Engineer: The target is a bacterial C-type lysozyme inhibitor domain-containing protein: MSISMLTGMVIFASGTVAAKEAYDGKSNFICATQGVMACVDGAICSKGQARDFDMPDFMMVDFKGKVIRAFYDGDKEATSPIKYMESSGSQLILQGVENNHGWSLAVHRESGRMNVGVSGSEVSFSLFGACQVL

The starting antibody Fv is: VH: QVKLVQSGAEVKKPGASVKVSCKASGYTLTKYLIAWVRQAPGQGLEWIGEIDLSSGYTNYAQKFQGRATMTADTSTSTVYMELSSLRSEDTAVYYCARRGRFLGDSFVWGQGTTVTVSS VL: DIQMTQSPSSLSASVGDRVTITCQASQDILLVLNWYQQKPGKAPKLLIYYAKTLESGVPSRFSGSGSGTDYTFTISSLQPEDIATYYCQQMNRRPYTFGGGTKVEIK

Backbone model:
């Protein structure tokens, strides 16, 4: 009579070379916006969804084209040039300017979590979400 | 200095179509949206829809869906709004307005185009 | 569609008076609201965006406040050049609807 132990297994995704290669500044990826915080005049903020503030639901990073492809209302596309990339740390950081506002996208190389800061002199936005390799 | 210059006044009969133009001076590529707003005599402002100049994508208020068509010619920096199956209640001043993705900055209105629908 | 109920529809006030106009949205619009001034025969002019931020060149006697569904536009000291019709517009969700307008006159 063999005794078998039933164990609950928690599968942990380990950090792999493939995960770091995915956010290496060369392979395209797509990010989904899960929430937006908009702040006006430093004193008044509101939290909502991307469509509440005319922000993209998805952002694809196109390294060959050197642009962010932003998707609104599911499939309405606009592009913004990538002006700067920092790829050497624990986060991939991309930066640019659109409609006289600076933007900075950071994606964590292991988790794929991302934030985008959008800065204007009168309003700022923070977009929160996650990315996935294409 | 960005200016929006609209086409001249139109007189149309019921059932006809009208096509109003809105030409931007001072730029050739756009990362902006053009909204269309109308105002019937003595009445308030009514949003018709908008076109995203970076993608060509359009959004219309449900009241105008199927009658309004917005297009752009980027080579001439001109946006068009066509309204079909005109009725007397479509008599209004039609405005185009440019806006950026972020409000305030770069918000500019055209001078308006009067459209009169009468038999 | 988000309905914007603006009140009053008209008002008369004296030069120097504080003038208050309200807009109520049929749902939370998350501060995404503009205020416009329109003088007869002219296109609207943006005064305030994101509920409280003054457009460049707009005098400081104009202000906006509110949150959620209830928004207020104030002229702290009415001037003769402020005779106009004022409109709110929500830009939270398409279609971007306007309030019915408030005609401001000097008595």
């Amino acid at each position: 009579m063999s005794i078998s132990m039933l164990t609950g297994m928690v599968i942990f995704a380990s950090g792999t070379v493939a995960a770091k290669e995915a956010y290496d500044g060369k392979s395209n990826f797509i990010c989904a916006t899960q929430g937006v915080m908009a702040c006006v005049d430093g004193a008044i903020c509101s939290k909502g969804q991307a469509r509440d503030f005319d922000m993209p639901d998805f952002m694809m990073v196109d390294f060959k084209g050197k642009v962010i492809r932003a998707f609104y209302d599911g499939d309405k596309e606009a592009t913004s040039p990538i002006k700067y990339m920092e790829s050497s740390g624990s986060q991939l950081i991309l930066q640019g300017v659109e409609n006289n506002h600076g933007w900075s996208l950071a994606v964590h190389r292991e988790s794929g979590r991302m934030n985008v800061g959008v800065s204007g002199s009168e309003v700022s936005f923070s977009l929160f979400g996650a990315c996935q390799v294409l | 200095q960005v200016k929006l210059v609209q086409s001249g006044a139109e007189v149309k009969k019921p059932g006809a179509s009208v096509k109003v133009s809105c030409k931007a001076s001072g730029y050739t590529l756009t990362k902006y949206l053009i909204a269309w707003v109308r105002q019937a005599p003595g009445q308030g402002l009514e949003w018709i829809g908008e076109i995203d100049l970076s993608s060509g994508y359009t959004n219309y208020a449900q009241k105008f869906q199927g009658r309004a068509t917005m297009t752009a010619d980027t080579s001439t920096s001109t946006v068009y709004m066509e309204l079909s199956s005109l009725r007397s209640e479509d008599t209004a001043v039609y405005y185009c307005a440019r806006r950026g993705r972020f409000l305030g900055d770069s918000f500019v209105w055209g001078q308006g185009t009067t459209v009169t629908v009468s038999s | 569609d988000i309905q914007m109920t603006q009140s009053p529809s008209s008002l008369s006030a004296s030069v120097g008076d504080r003038v208050t106009i309200t807009c109520q949205a049929s749902q939370d619009i998350l501060l995404v609201l503009n205020w416009y001034q329109q003088k007869p025969g002219k296109a609207p002019k943006l005064l305030i965006y994101y509920a409280k931020t003054l457009e460049s060149g707009v005098p400081s006697r104009f202000s906006g406040s509110g949150s959620g569904t209830d928004y207020t536009f104030t002229i702290s000291s009415l001037q003769p050049e402020d005779i106009a019709t004022y409109y709110c517009q929500q830009m939270n969700r398409r279609p971007y609807t306007f309030g019915g307008g408030t005609k401001v006159e000097i008595k």

Where do they meet?

Analyst: Numbering each chain sequentially, the target site combines strand residues such as Val40, Tyr72 and Phe125, a helical turn from Arg51 to Phe53, and loops bearing Asp54 and Asn99. All structures and outcomes here are computed, so real binding may differ.

Engineer: What does light-chain Met91→Arg do?

Analyst: Computed binding goes up, and the edit is kept. Either side chain in this CDR-L3 position only grazes target Asp52, so the benefit may be indirect. Heavy-chain Arg101 gains a hydrogen bond to target Tyr72 and light-chain Tyr50 one to the target's Ala38 backbone, while some light-chain packing is lost.

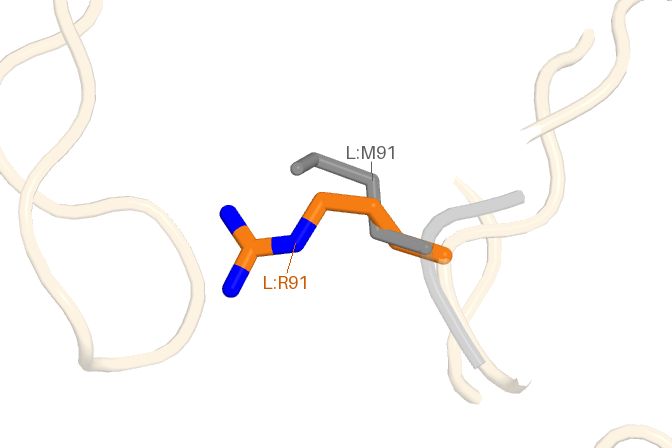
Light-chain Met91→Arg, with the old side chain gray and the new orange; target residues, blue in these close-ups, are too distant to appear here. The close-ups each come from a single predicted structure, whose polar contacts are dashed; a bond that most other predictions lack is treated as absent in the text.

Engineer: And heavy-chain Ser55→Arg, in CDR-H2?

Analyst: It ranks lower than the best design so far. Serine skims target Glu77, whereas arginine reaches target Tyr72 and Ala78. Heavy-chain Arg101 loses its hold on that tyrosine, suggesting competition, and heavy-chain Lys31 loses its salt bridge to target Glu98.

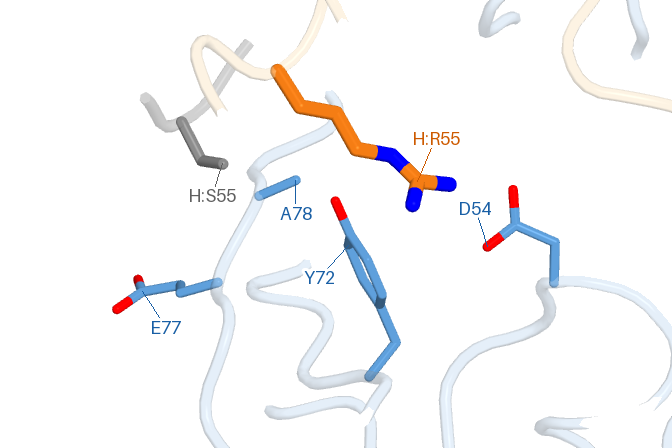
Heavy-chain Ser55→Arg with target Asp54, Tyr72, Glu77 and Ala78.

Engineer: What about light-chain Asn92→Gly?

Analyst: Predicted binding is reduced. This CDR-L3 asparagine hydrogen-bonds to both backbone and side chain of target Asp52. Glycine has no side chain to do that, which probably explains the drop.

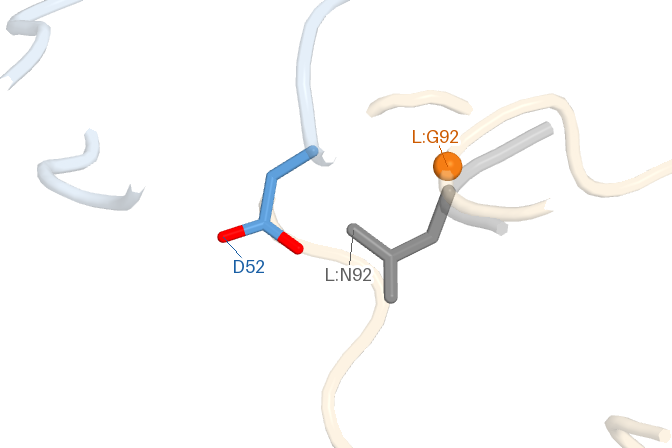
Light-chain Asn92→Gly with target Asp52.

Engineer: Suppose heavy-chain Asp52→Trp comes with light-chain Lys52→Met and Asn92→His?

Analyst: That mutant is far inferior by the score, and no reliable complex is predicted. Originally the aspartate has no steady target contact, the lysine lies against target Ile44, and the asparagine bonds to target Asp52. Tryptophan's bulk or disrupted hydrogen bonding could be responsible, but the edits cannot be separated.

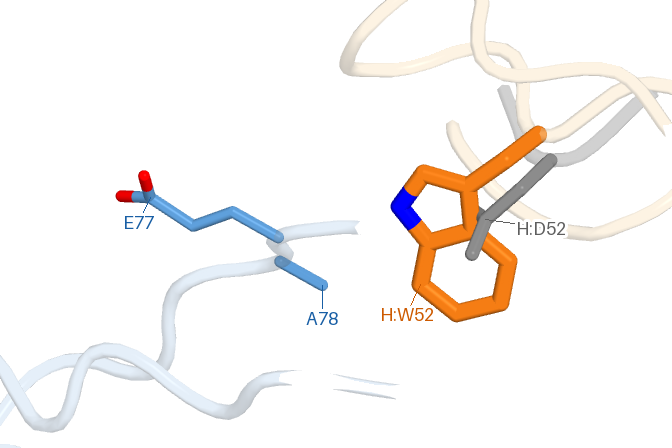
Heavy-chain Asp52→Trp, overlaid on the earlier design's pose, with target Glu77 and Ala78.

Engineer: How does light-chain Thr53→Ile fare?

Analyst: Predicted binding is essentially unchanged, so threonine stays. Isoleucine keeps this CDR-L2 position's contact with target Val40 and adds target Glu122. Extra hydrocarbon beside a charged residue apparently offers little.

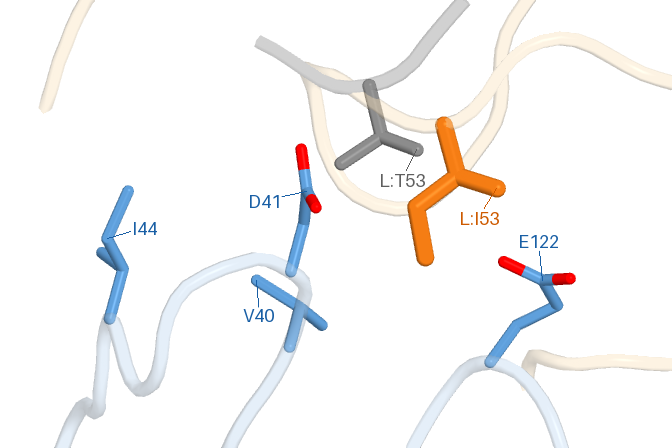
Light-chain Thr53→Ile with target Val40, Asp41, Ile44 and Glu122.

Engineer: What of heavy-chain Phe102→Asp with light-chain Leu31→Tyr and Arg94→Lys?

Analyst: Computed binding goes down sharply, leaving no dependable pose. The CDR-H3 phenylalanine normally nestles among target Met55, Asn99, His101, Val118 and Phe125, a largely nonpolar pocket ill suited to a carboxylate. However, the arginine's salt bridges to target Asp54 and Asp73 are also at stake, as is the leucine's faint contact around target Ile44.

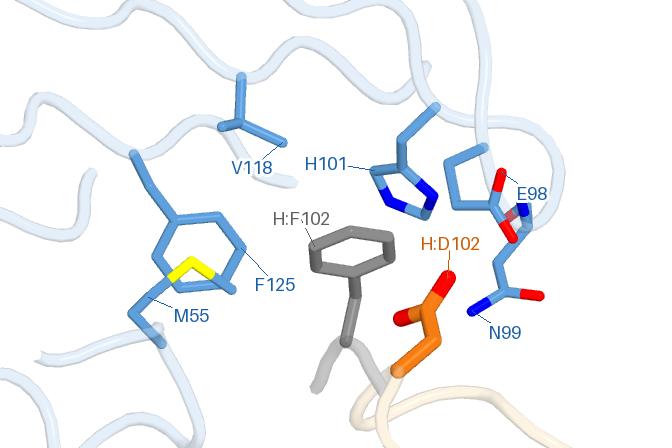
Heavy-chain Phe102→Asp with target Met55, Glu98, Asn99, His101, Val118 and Phe125.

Engineer: And heavy-chain Arg99→Val and Phe102→Val, plus light-chain Asn92→His?

Analyst: This mutant ranks far lower, again without a trustworthy pose. Valine cannot reproduce the arginine's salt bridge to target Asp54 and may underfill the phenylalanine's pocket. The hydrogen bonding to target Asp52 may suffer too, so no single edit takes the blame.

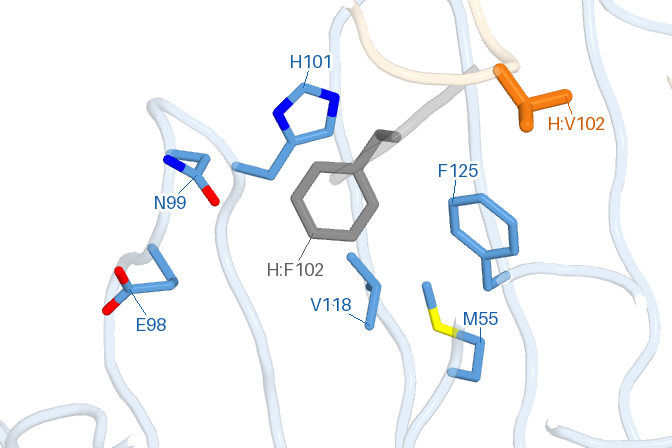
Heavy-chain Phe102→Val, overlaid on the earlier design's pose, with target Met55, Glu98, Asn99, His101, Val118 and Phe125.

Engineer: What happens with light-chain Tyr49→Gly, in the framework?

Analyst: It is inferior by the score. Tyrosine's hydrogen bond to target Glu122 disappears, and neighboring light-chain Tyr50 loses its bonds to the target backbone at Ala38 and Ser46. The ring may help position CDR-L2 as well as touching the target.

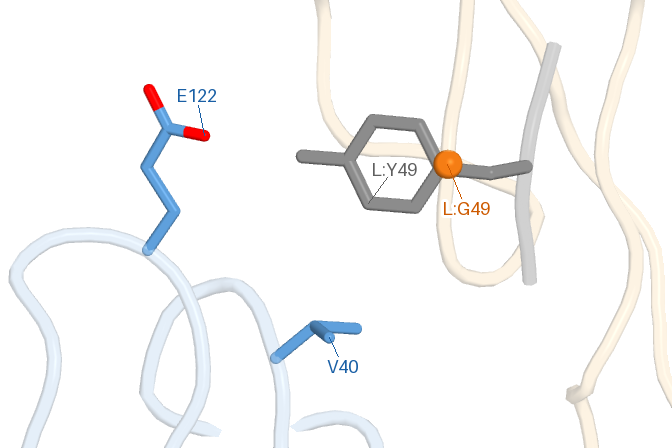
Light-chain Tyr49→Gly with target Val40 and Glu122.

Engineer: How about light-chain Lys52→Tyr with Asn92→Ser?

Analyst: Predicted binding is improved, and both edits carry forward. Tyrosine lies against target Ile44 as lysine does, plausibly a better match for a nonpolar surface. Serine keeps the bond to the target's Asp52 backbone while giving up the side-chain one, so the backbone bond may matter more. Heavy-chain Arg101 also trades its hydrogen bond with target Tyr72 for one with target Asn99. Neither edit can be credited alone.

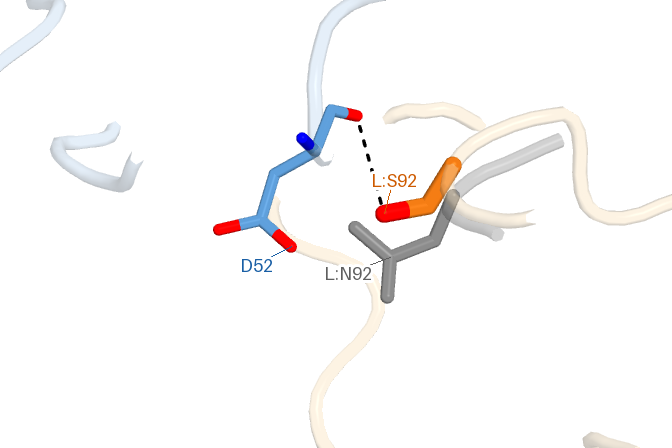
Light-chain Asn92→Ser with target Asp52.

Engineer: What comes of light-chain Tyr49→Arg and Tyr50→Gln?

Analyst: The pair ranks far below the best design so far. Arginine turns a faint contact with target Glu122 into a salt bridge. Glutamine, though, keeps only target Val40, losing tyrosine's packing and hydrogen bonding at target Ala38 and its bond to target Ser46. Heavy-chain Leu103 also leaves target Phe125. The new charge pair seemingly cannot replace what the rings provide.

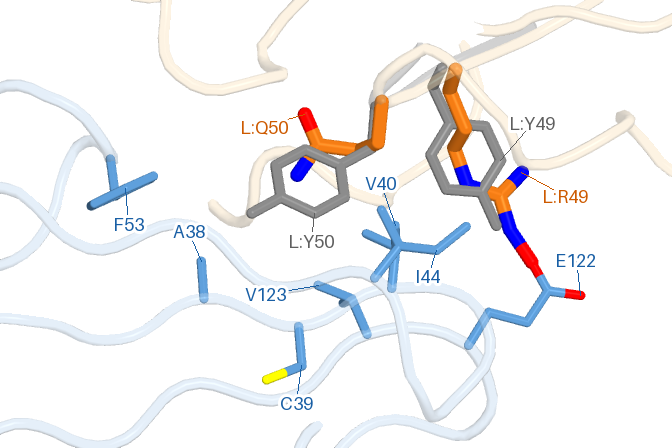
Light-chain Tyr49→Arg and Tyr50→Gln with target Ala38, Cys39, Val40, Ile44, Phe53, Glu122 and Val123.

Engineer: And heavy-chain Leu103→Phe with light-chain Tyr50→His?

Analyst: Computed binding goes down steeply. Phenylalanine meets target Phe125, just as leucine does. Histidine touches target Val40 and Val123 but lacks tyrosine's hydrogen bonds, and light-chain Ser92 loses its bond to target Asp52. Replacing light-chain Tyr50 is the common thread with the previous mutant, though neither isolates it.

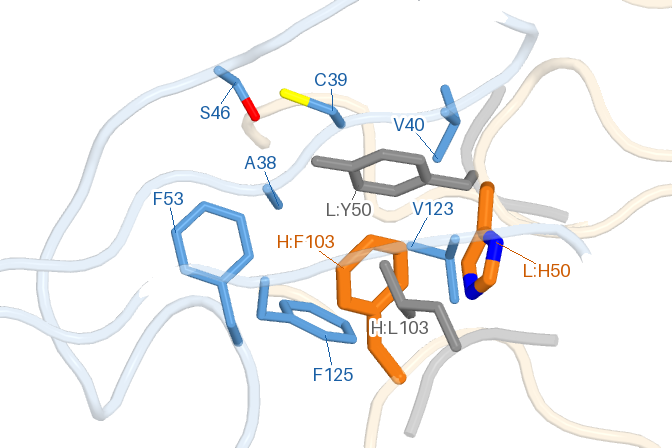
Light-chain Tyr50→His and heavy-chain Leu103→Phe with target Ala38, Cys39, Val40, Ser46, Phe53, Val123 and Phe125.

Engineer: What does heavy-chain Ser55→Asp give?

Analyst: Predicted binding is greatly reduced. Serine now bonds to the target's Glu77 backbone, and aspartate exchanges that for a salt bridge to target Lys76. Heavy-chain Thr58 and Asn59 lose their bonds to that lysine, which ends up near the like charge of heavy-chain Arg101. With arginine also ranking lower here, a small neutral residue seems to suit the surrounding network.

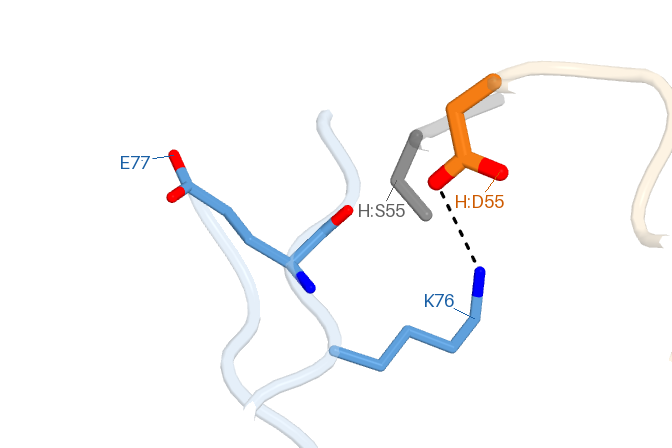
Heavy-chain Ser55→Asp with target Lys76 and Glu77.

Engineer: What about heavy-chain Leu103→Pro with light-chain Leu30→Phe and Thr53→Ala?

Analyst: The mutant is superior by the score and becomes the best design so far. In CDR-L1, phenylalanine preserves leucine's contacts with target Ser46, Asp52 and Phe53 and extends over target Lys47 and Gly48. Proline adds target Val123 to the Phe125 contact and may stiffen CDR-H3, while alanine still touches target Glu122. Broader packing could explain the gain, despite light-chain Tyr50 losing its bond to target Ser46, but each edit's share is unknown.

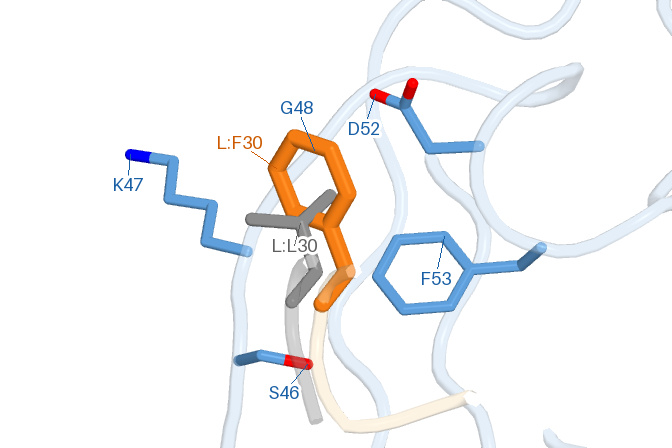
Light-chain Leu30→Phe with target Ser46, Lys47, Gly48, Asp52 and Phe53.

Engineer: And light-chain Leu31→Arg, Ser92→Asp and Arg94→Met?

Analyst: Computed binding goes down heavily, and the placement becomes uncertain. Arginine replaces a leucine lying along target Ile44 to Ser46, aspartate risks repelling target Asp52, and methionine cannot form salt bridges to target Asp54 and Asp73. Any of these could contribute.

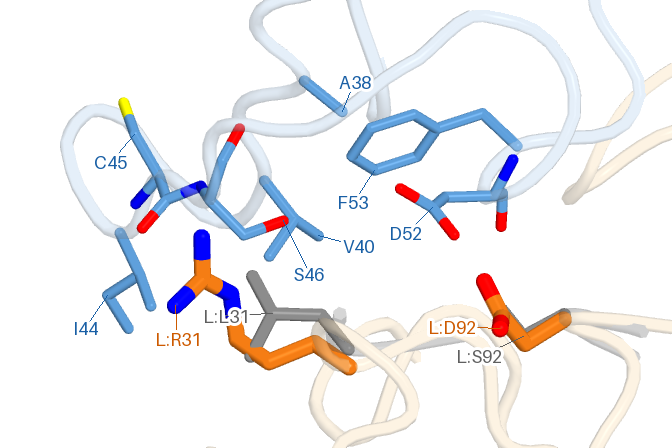
Light-chain Leu31→Arg and Ser92→Asp, overlaid on the earlier design's pose, with target Ala38, Val40, Ile44, Cys45, Ser46, Asp52 and Phe53.

Engineer: Which design comes out best overall?

Analyst: The one carrying heavy-chain Leu103→Pro and light-chain Leu30→Phe, Lys52→Tyr, Thr53→Ala, Met91→Arg and Asn92→Ser. It ranks far higher than the start, with a confidently predicted interface: VH: QVKLVQSGAEVKKPGASVKVSCKASGYTLTKYLIAWVRQAPGQGLEWIGEIDLSSGYTNYAQKFQGRATMTADTSTSTVYMELSSLRSEDTAVYYCARRGRFPGDSFVWGQGTTVTVSS VL: DIQMTQSPSSLSASVGDRVTITCQASQDIFLVLNWYQQKPGKAPKLLIYYAYALESGVPSRFSGSGSGTDYTFTISSLQPEDIATYYCQQRSRRPYTFGGGTKVEIK

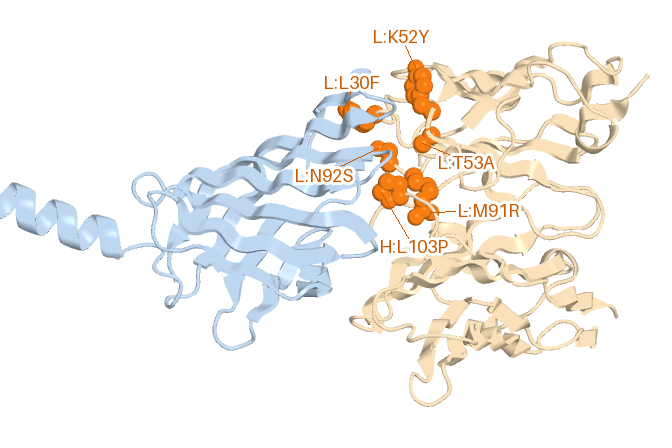
The final complex, with the target pale blue, the binder pale orange and side chains that differ from the start as orange spheres.

Engineer: So what does this target want from a binder?

Analyst: The predictions favor positive charge facing target Asp52, Asp54 and Asp73, supplied by light-chain Arg93 and Arg94 and heavy-chain Arg99, with heavy-chain Lys31 opposite target Glu98. They favor rings on the nonpolar surfaces: heavy-chain Phe102 by target Met55 and Val118, heavy-chain Pro103 and light-chain Tyr49 and Tyr50 around target Val123, light-chain Tyr52 by target Ile44, and light-chain Phe30 by target Phe53. Much of this rests on combined edits and modelled contacts.

They also favor a small, neutral hydrogen-bonding residue at light-chain 92 and heavy-chain 55, and arginine over methionine at light-chain 91. They argue against glycine at light-chain 49 or 92, arginine or aspartate at heavy-chain 55, and new salt bridges that come at the cost of existing hydrogen bonds and packing.